The target is the addiction module toxin RelE from Campylobacterota.

Target sequence: MAKIEYIPNFAKKIKKLNKKNKNLLNDIKELVKVLEKEPTTGIFLGNDIYKIRIANSSKHIGKRGGFRVITYYVDENEIIYLIEMYEKNSIENISIKKLTEIIEKEIINN

Starting minibinder: SELEKEMFEILKKMLKKLQADPNAKKSAINVDEALLGEGDDPFGSLKVLLMMFGENPVFKEVYGKYKDKIEKLMKEHAEEEAKKQ

Structure prediction before any mutation:
């Protein structure tokens, strides 16, 4: 089973989101269970980066309108990095270039 | 607030113990600044640490050491928040 690792960017985002979404941490725990079994869950964005849609149980919003979670997973490492999390239609939609910069800073060069 | 300062100190000690555990070390180092920065809400940070590390044996042990203090602070914090409303 793959191991989950949390990076600084992700921790900051979930702490902020948790203030407005009281059941957020349970939504993340459920996602972690899925990822441990299926590390490549979601839509492949290139560069070993995946995007996963999850429900927002705090607001009774389904996967299409809920949260997006970005992961980084290289098959050889058996480690799934949780990179980024945001709501649908957030002004903080993140480009692959920016995600790659976060990965370089907080995973590769850390 | 005095309650926040006390909670912050407990979280620092708990996170330092996690940073010494090979199984949690990298994640615990990574999230230290993100969760325990100046002006952060340590009661919110506790909830995140519980989610991230609640199943880790070292975390369970150190949380157990501070459990009575944590529960007292959470109760007093909730009472202070109720007075503001």
């Amino acid at each position: 089973m793959a191991k989950i690792e949390y990076i600084p960017n992700f921790a900051k985002k979930i702490k902020k989101l948790n203030k407005k979404n009281k059941n957020l941490l349970n939504d993340i725990k459920e996602l972690v269970k899925v990822l441990e079994k299926e590390p490549t869950t979601g839509i492949f964005l290139g560069n070993d980066i995946y995007k996963i849609r999850i429900a927002n149980s705090s607001k009774h919003i389904g996967k299409r309108g809920g949260f997006r979670v970005i992961t980084y997973y290289v098959d050889e490492n058996e480690i799934i990095y949780l990179i980024e999390m945001y709501e649908k239609n957030s002004i903080e939609n993140i480009s692959i270039k920016k995600l790659t910069e976060i990965i370089e800073k907080e995973i590769i060069n850390n | 607030s005095e309650l926040e300062k006390e909670m912050f100190e407990i979280l620092k000690k708990m996170l330092k113990k996690l940073q010494a555990d090979p199984n949690a070390k990298k994640s615990a180092i990574n999230v230290d600044e993100a969760l325990l920065g100046e002006g952060d809400d340590p009661f919110g940070s506790l909830k995140v640490l519980l989610m991230m590390f609640g199943e880790n044996p070292v975390f369970k042990e150190v949380y157990g050491k501070y459990k009575d203090k944590i529960e007292k602070l959470m109760k007093e914090h909730a009472e202070e928040e109720a007075k503001k409303q």

All structures and binding effects here are computed rather than measured, and may be mistaken.

## Mutant 1: Lys26→Gln and Ala34→Tyr

In the binder's second helix, Lys26 grazes target Glu5 and Ala34 rests against target Lys12. With both mutated, computed binding goes down. Gln26 has no lasting contact, while Tyr34 meets target Ala11. The binder shifts, gaining a salt bridge to target Lys19 but losing packing on Pro8 and hydrogen bonds to Glu5 and Asn110. The bulky ring may be responsible, though this pair cannot establish that.

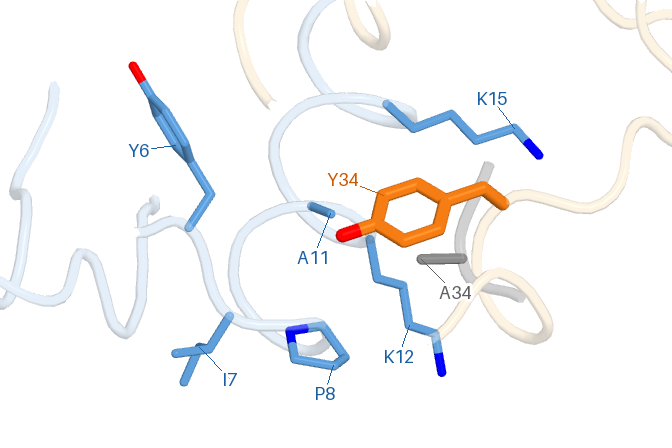
Ala34→Tyr, with the old side chain gray, the new one orange, and target residues including Ala11 and Lys12 blue. Here and below, any dashes link polar atoms that lie close in one sampled model; the description keeps to bonds found in a majority of the models.

## Mutant 2: Met51→Lys

Met51, in the binder's third helix, lies against target Tyr6, Leu25, Ile28 and Lys29. Lysine here makes predicted binding much weaker, and the binder cannot be placed reliably. A positive charge probably suits neither this largely nonpolar patch nor the like charge of target Lys29.

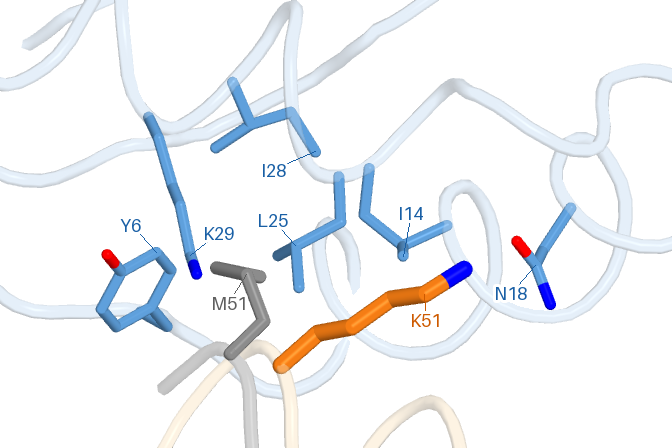
Met51→Lys beside target Tyr6, Leu25, Ile28 and Lys29.

## Mutant 3: Ala34→Tyr and Val48→Tyr

Tyrosines replace binder Ala34, which touches target Lys12, and third-helix Val48, which touches target Ile14. The mutant scores below the parent sequence.

Tyr48 reaches target Ile14, Asn18 and Leu25, hydrogen bonding to Asn18 and the Leu25 backbone, and Tyr34 meets target Ala11. However, the binder moves, losing its hydrogen bonds to target Glu5 and Asn110 and the packing of its Leu35 against target Lys15. These losses seem to outweigh the local gains.

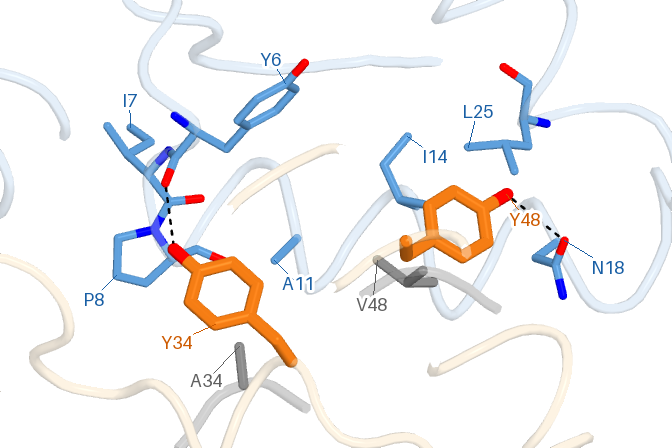
Val48→Tyr and Ala34→Tyr with target Ala11, Ile14, Asn18 and Leu25.

## Mutant 4: Asn23→Trp

Binder Asn23 sits in a loop and only brushes target Lys3. With tryptophan, predicted affinity is far lower. No dependable complex emerges, so contacts cannot explain the drop. One possibility is that the loop needs a backbone shape that asparagine adopts more easily.

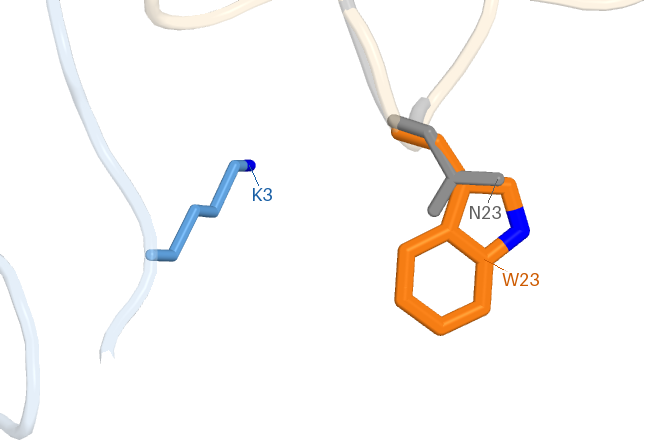
Asn23→Trp near target Lys3, with the mutant laid onto the parent's pose.

## Mutant 5: Val31→Gln

Val31, in the binder's second helix, packs against target Ala11. Glutamine is computed to be unfavorable. It only skims target Pro8 and Asn110, and the displaced binder loses its hydrogen bonds to target Glu5 and Asn110. A long polar side chain is probably a poor partner for alanine's methyl group.

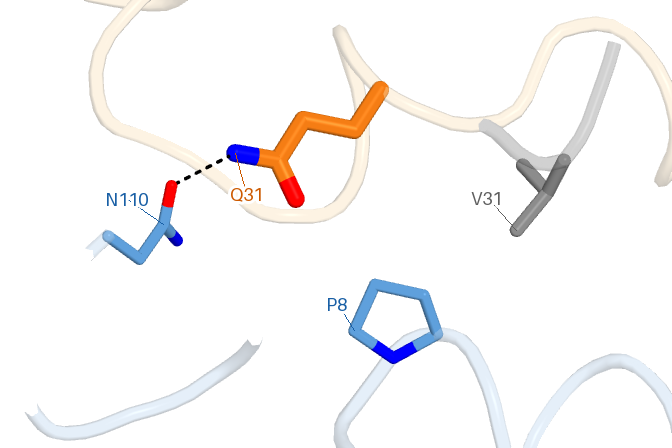
Val31→Gln with target Pro8 and Asn110, the old binder laid onto the new pose.

## Mutant 6: Met51→Phe

Phenylalanine replaces binder Met51 on the patch formed by target Tyr6, Leu25, Ile28 and Lys29. Computed binding is about the same, and the parent sequence stays. The ring touches the same residues, suggesting that this patch accepts either a flexible or an aromatic hydrophobic group.

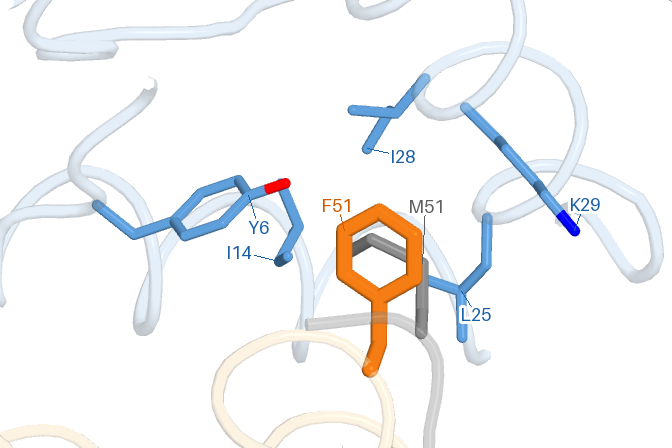
Met51→Phe against target Tyr6, Leu25, Ile28 and Lys29.

## Mutant 7: Ala34→Tyr

Binder Ala34, next to target Lys12, now changes alone. Predicted binding is weaker. Tyr34 again meets target Ala11, the binder shifts, and the hydrogen bonds to target Glu5 and Asn110 disappear. The same pattern in mutants 1 and 3 suggests that the ring cannot fit without moving the helix.

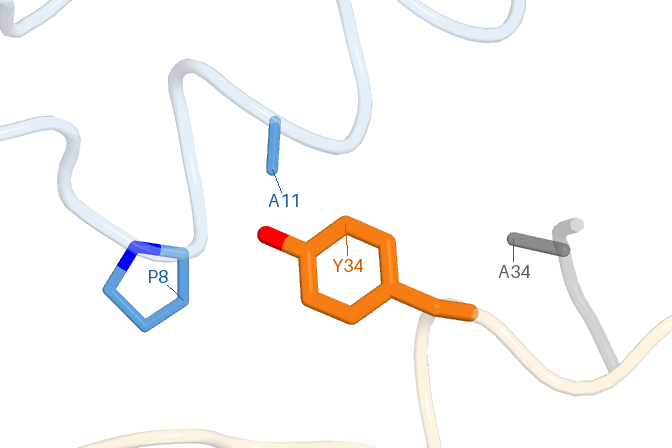
Ala34→Tyr with target Pro8 and Ala11, the old binder laid onto the new pose.

## Mutant 8: Asn23→His and Met51→Lys

This pair alters binder Asn23, at the edge of target Lys3, and Met51, on the nonpolar patch around target Leu25. Computed binding goes down sharply, leaving no trustworthy pose. Lys51 alone has a similar effect, so little can be learned about the histidine.

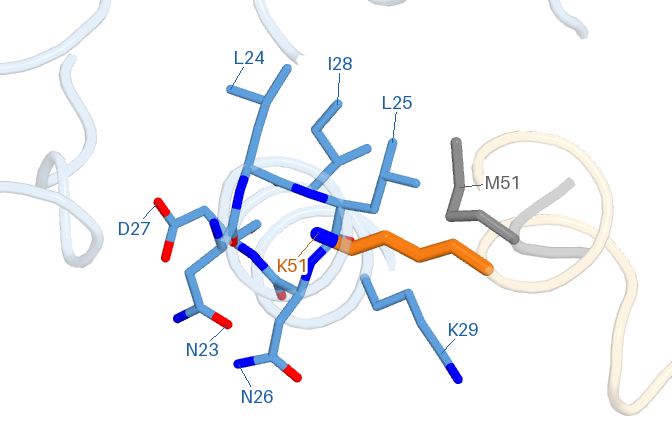
Met51→Lys near target Leu25, Ile28 and Lys29, with the mutant laid onto the parent's pose.

## Mutant 9: Leu35→Phe

Leu35, in the binder's second helix, contacts target Ala11 and Lys15 and makes a backbone hydrogen bond to the latter. Predicted affinity is higher with phenylalanine, and this mutant becomes the parent sequence.

Phe35 keeps those contacts. Binder Ala28 now touches target Glu5, binder Met52 reaches target Ile14, and binder Asp40 pairs with target Lys19, although the hydrogen bonds to target Glu5 and Asn110 and the packing of binder Ala34 are lost. The broad ring may settle better against the hydrocarbon part of Lys15, subtly reseating its neighbours.

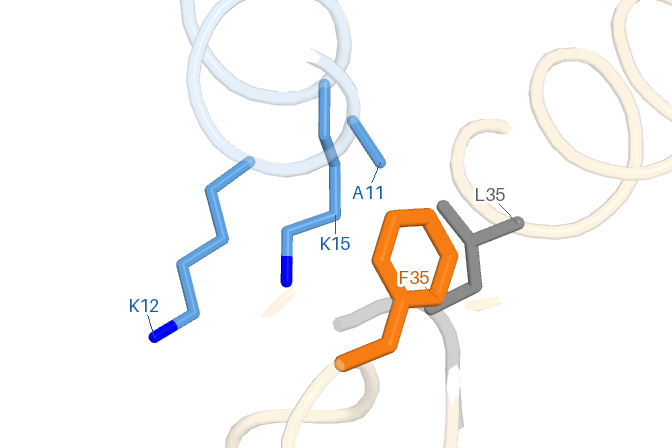
Leu35→Phe with target Ala11, Lys12 and Lys15.

## Mutant 10: Lys25→Gln and Val48→Thr

Binder loop residue Lys25 lightly touches target Asn110, while binder Val48 lies against target Ile14 and Asn18. The double mutant scores far below the parent sequence, and its placement is uncertain. Threonine resembles valine in shape but would bring a hydroxyl near nonpolar Ile14. That is a plausible cost, though neither mutation is tested alone.

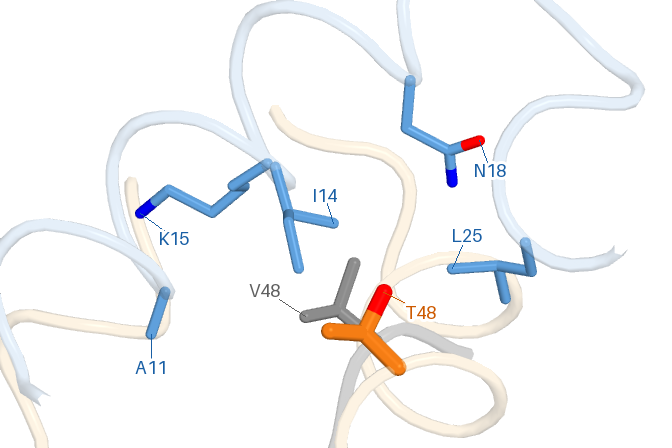
Val48→Thr near target Ile14, Lys15 and Asn18.

## Mutant 11: Leu36→Phe and Asp40→Pro

Binder Leu36, in the second helix, grazes target Lys15, and Asp40 in the following loop forms salt bridges with target Lys15 and Lys19. Mutating both is computed to be strongly unfavorable. Neither new residue holds a target contact. Losing the charge pairing is a likely cause, but proline's rigidity or the added ring could also contribute.

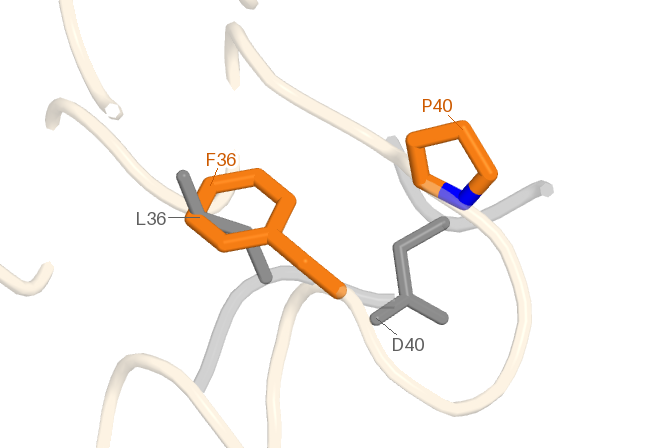
Asp40→Pro and Leu36→Phe, the old binder laid onto the new pose, with no target residue close enough to draw.

## Mutant 12: Lys47→Ile

Lys47, in the binder's third helix, just reaches target Leu25. With isoleucine, predicted affinity is lower. Ile47 packs against target Asn18 and the binder shifts. Some contacts form, but binder Phe35 loses its backbone hydrogen bond to target Lys15, and the salt bridge to target Lys19 breaks. The new packing apparently fails to repay this.

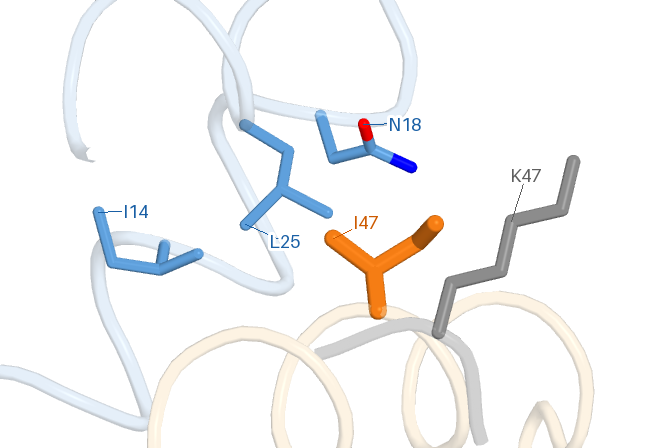
Lys47→Ile with target Ile14, Asn18 and Leu25.

## Mutant 13: Val31→Ile

In the current parent sequence, binder Val31 has only a glancing contact with target Ala11. Isoleucine adds a single carbon, and predicted binding is much weaker. There is no reliable pose from which to explain so large an effect.

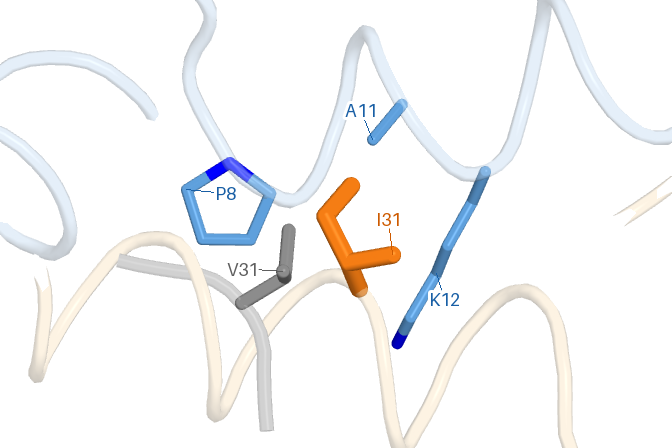
Val31→Ile near target Pro8, Ala11 and Lys12, with the mutant laid onto the parent's pose.

## Mutant 14: Glu38→Met

Glu38, late in the binder's second helix, has no stable target contact. Computed binding goes up with methionine, which joins Phe35 in the parent sequence. Met38 has no regular partner in this model either, but binder Leu36 gains a backbone hydrogen bond to target Lys15. The benefit may be indirect, through the way the helix end sits.

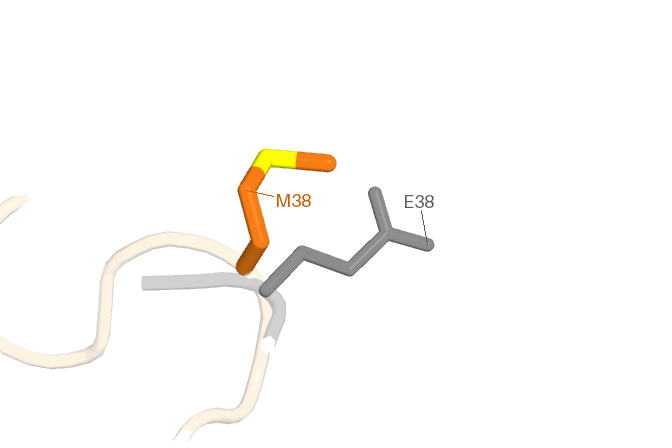
Glu38→Met, with no target residue close enough to draw.

## Mutant 15: Val31→Ile

The mutation returns in the parent sequence carrying Met38, where binder Val31 brushes target Pro8 and Ala11. This time the mutant scores above its parent, and Ile31 is kept.

Ile31 only skims target Ala11. Binder Asn30 gains a hydrogen bond to the backbone of target Glu106, while binder Val48 leaves target Asn18. These small changes do not readily explain the reversal, but the comparison with mutant 13 suggests that a mutation's predicted effect depends on the surrounding sequence.

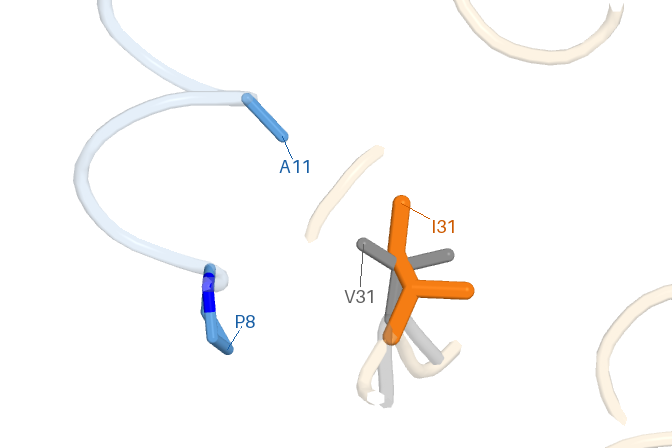
Val31→Ile with target Pro8 and Ala11.

## Mutant 16: Asp32→Leu and Met51→Phe

Binder Asp32, in the second helix, makes no persistent target contact, whereas Met51 covers target Tyr6, Leu25, Ile28 and Lys29. Predicted binding is much stronger, and both mutations enter the parent sequence.

Leu32 still has no firm partner, and Phe51 keeps the patch except for Tyr6. The binder shifts so that its Ile31 meets target Tyr6, its Lys26 meets target Asn110, and its Lys25 forms a salt bridge with target Glu5. Contacts from binder Ala28 and Asn30 are lost. Since Phe51 alone was neutral in an earlier parent, Leu32 or the combination may favor the new seating, but neither is isolated here.

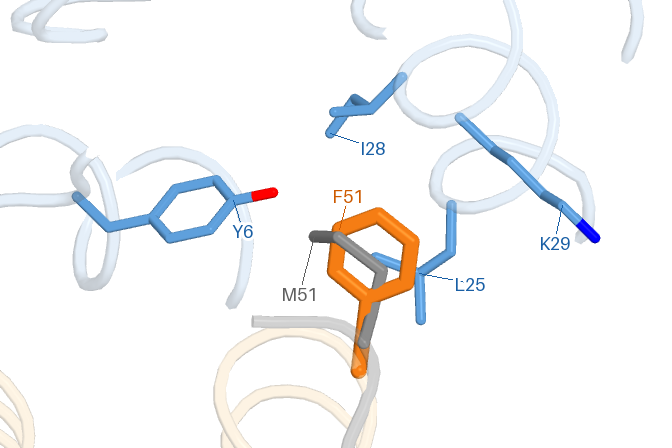
Met51→Phe with target Tyr6, Leu25, Ile28 and Lys29.

## Mutant 17: Asp21→Asn

Asp21 lies in a binder loop without a steady target partner. Removing its charge leaves predicted affinity essentially unchanged, and the mutation is not kept. Asn21 is likewise unengaged, which probably explains the indifference.

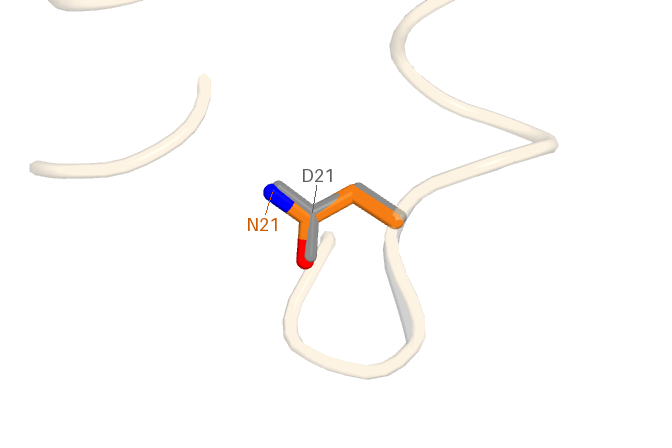
Asp21→Asn, with no target residue near enough to show.

## What the target wants from a binder

The best design is mutant 16, carrying Val31→Ile, Asp32→Leu, Leu35→Phe, Glu38→Met and Met51→Phe. Its predicted binding is far stronger than that of the starting design, and its interface is modelled with confidence.

Final sequence: SELEKEMFEILKKMLKKLQADPNAKKSAINILEAFLGMGDDPFGSLKVLLFMFGENPVFKEVYGKYKDKIEKLMKEHAEEEAKKQ

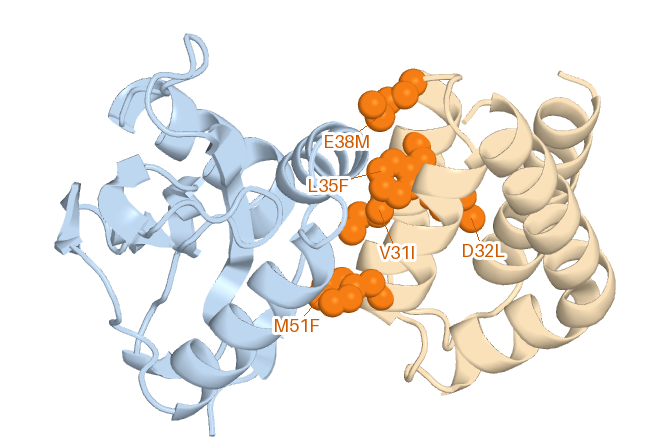
The final complex, with the target pale blue, the binder pale orange, and side chains that differ from the start as orange spheres.

The predictions favor a hydrophobic face spread across the binder's second and third helices. In the final model, Ile31 covers target Tyr6, Ile7, Pro8 and Ala11, and Phe35 covers target Ala11 and Lys15. Met38, unengaged when introduced, now lies against target Lys12, Lys15 and Lys16. Binder Val48 and Met52 share target Ile14, while position 51 suits methionine or phenylalanine against target Leu25, Ile28 and Lys29. Context matters: Ile31 is favored only once Met38 is present, and Leu32 is tested only with Phe51.

Around this face, the models favor complementary polar groups. Binder Asp40 and Ser45 engage target Lys15, binder Lys25 pairs with target Glu5, and binder Asn30 hydrogen bonds to target Asn110.

On the binder, the predictions argue against lysine at 51, glutamine at 31, tyrosine at 34, tryptophan at 23 and isoleucine at 47. They also disfavor the pairs that put threonine at 48 or proline at 40. Extra local contacts are not enough to raise predicted affinity when they come at the expense of the rest of the interface.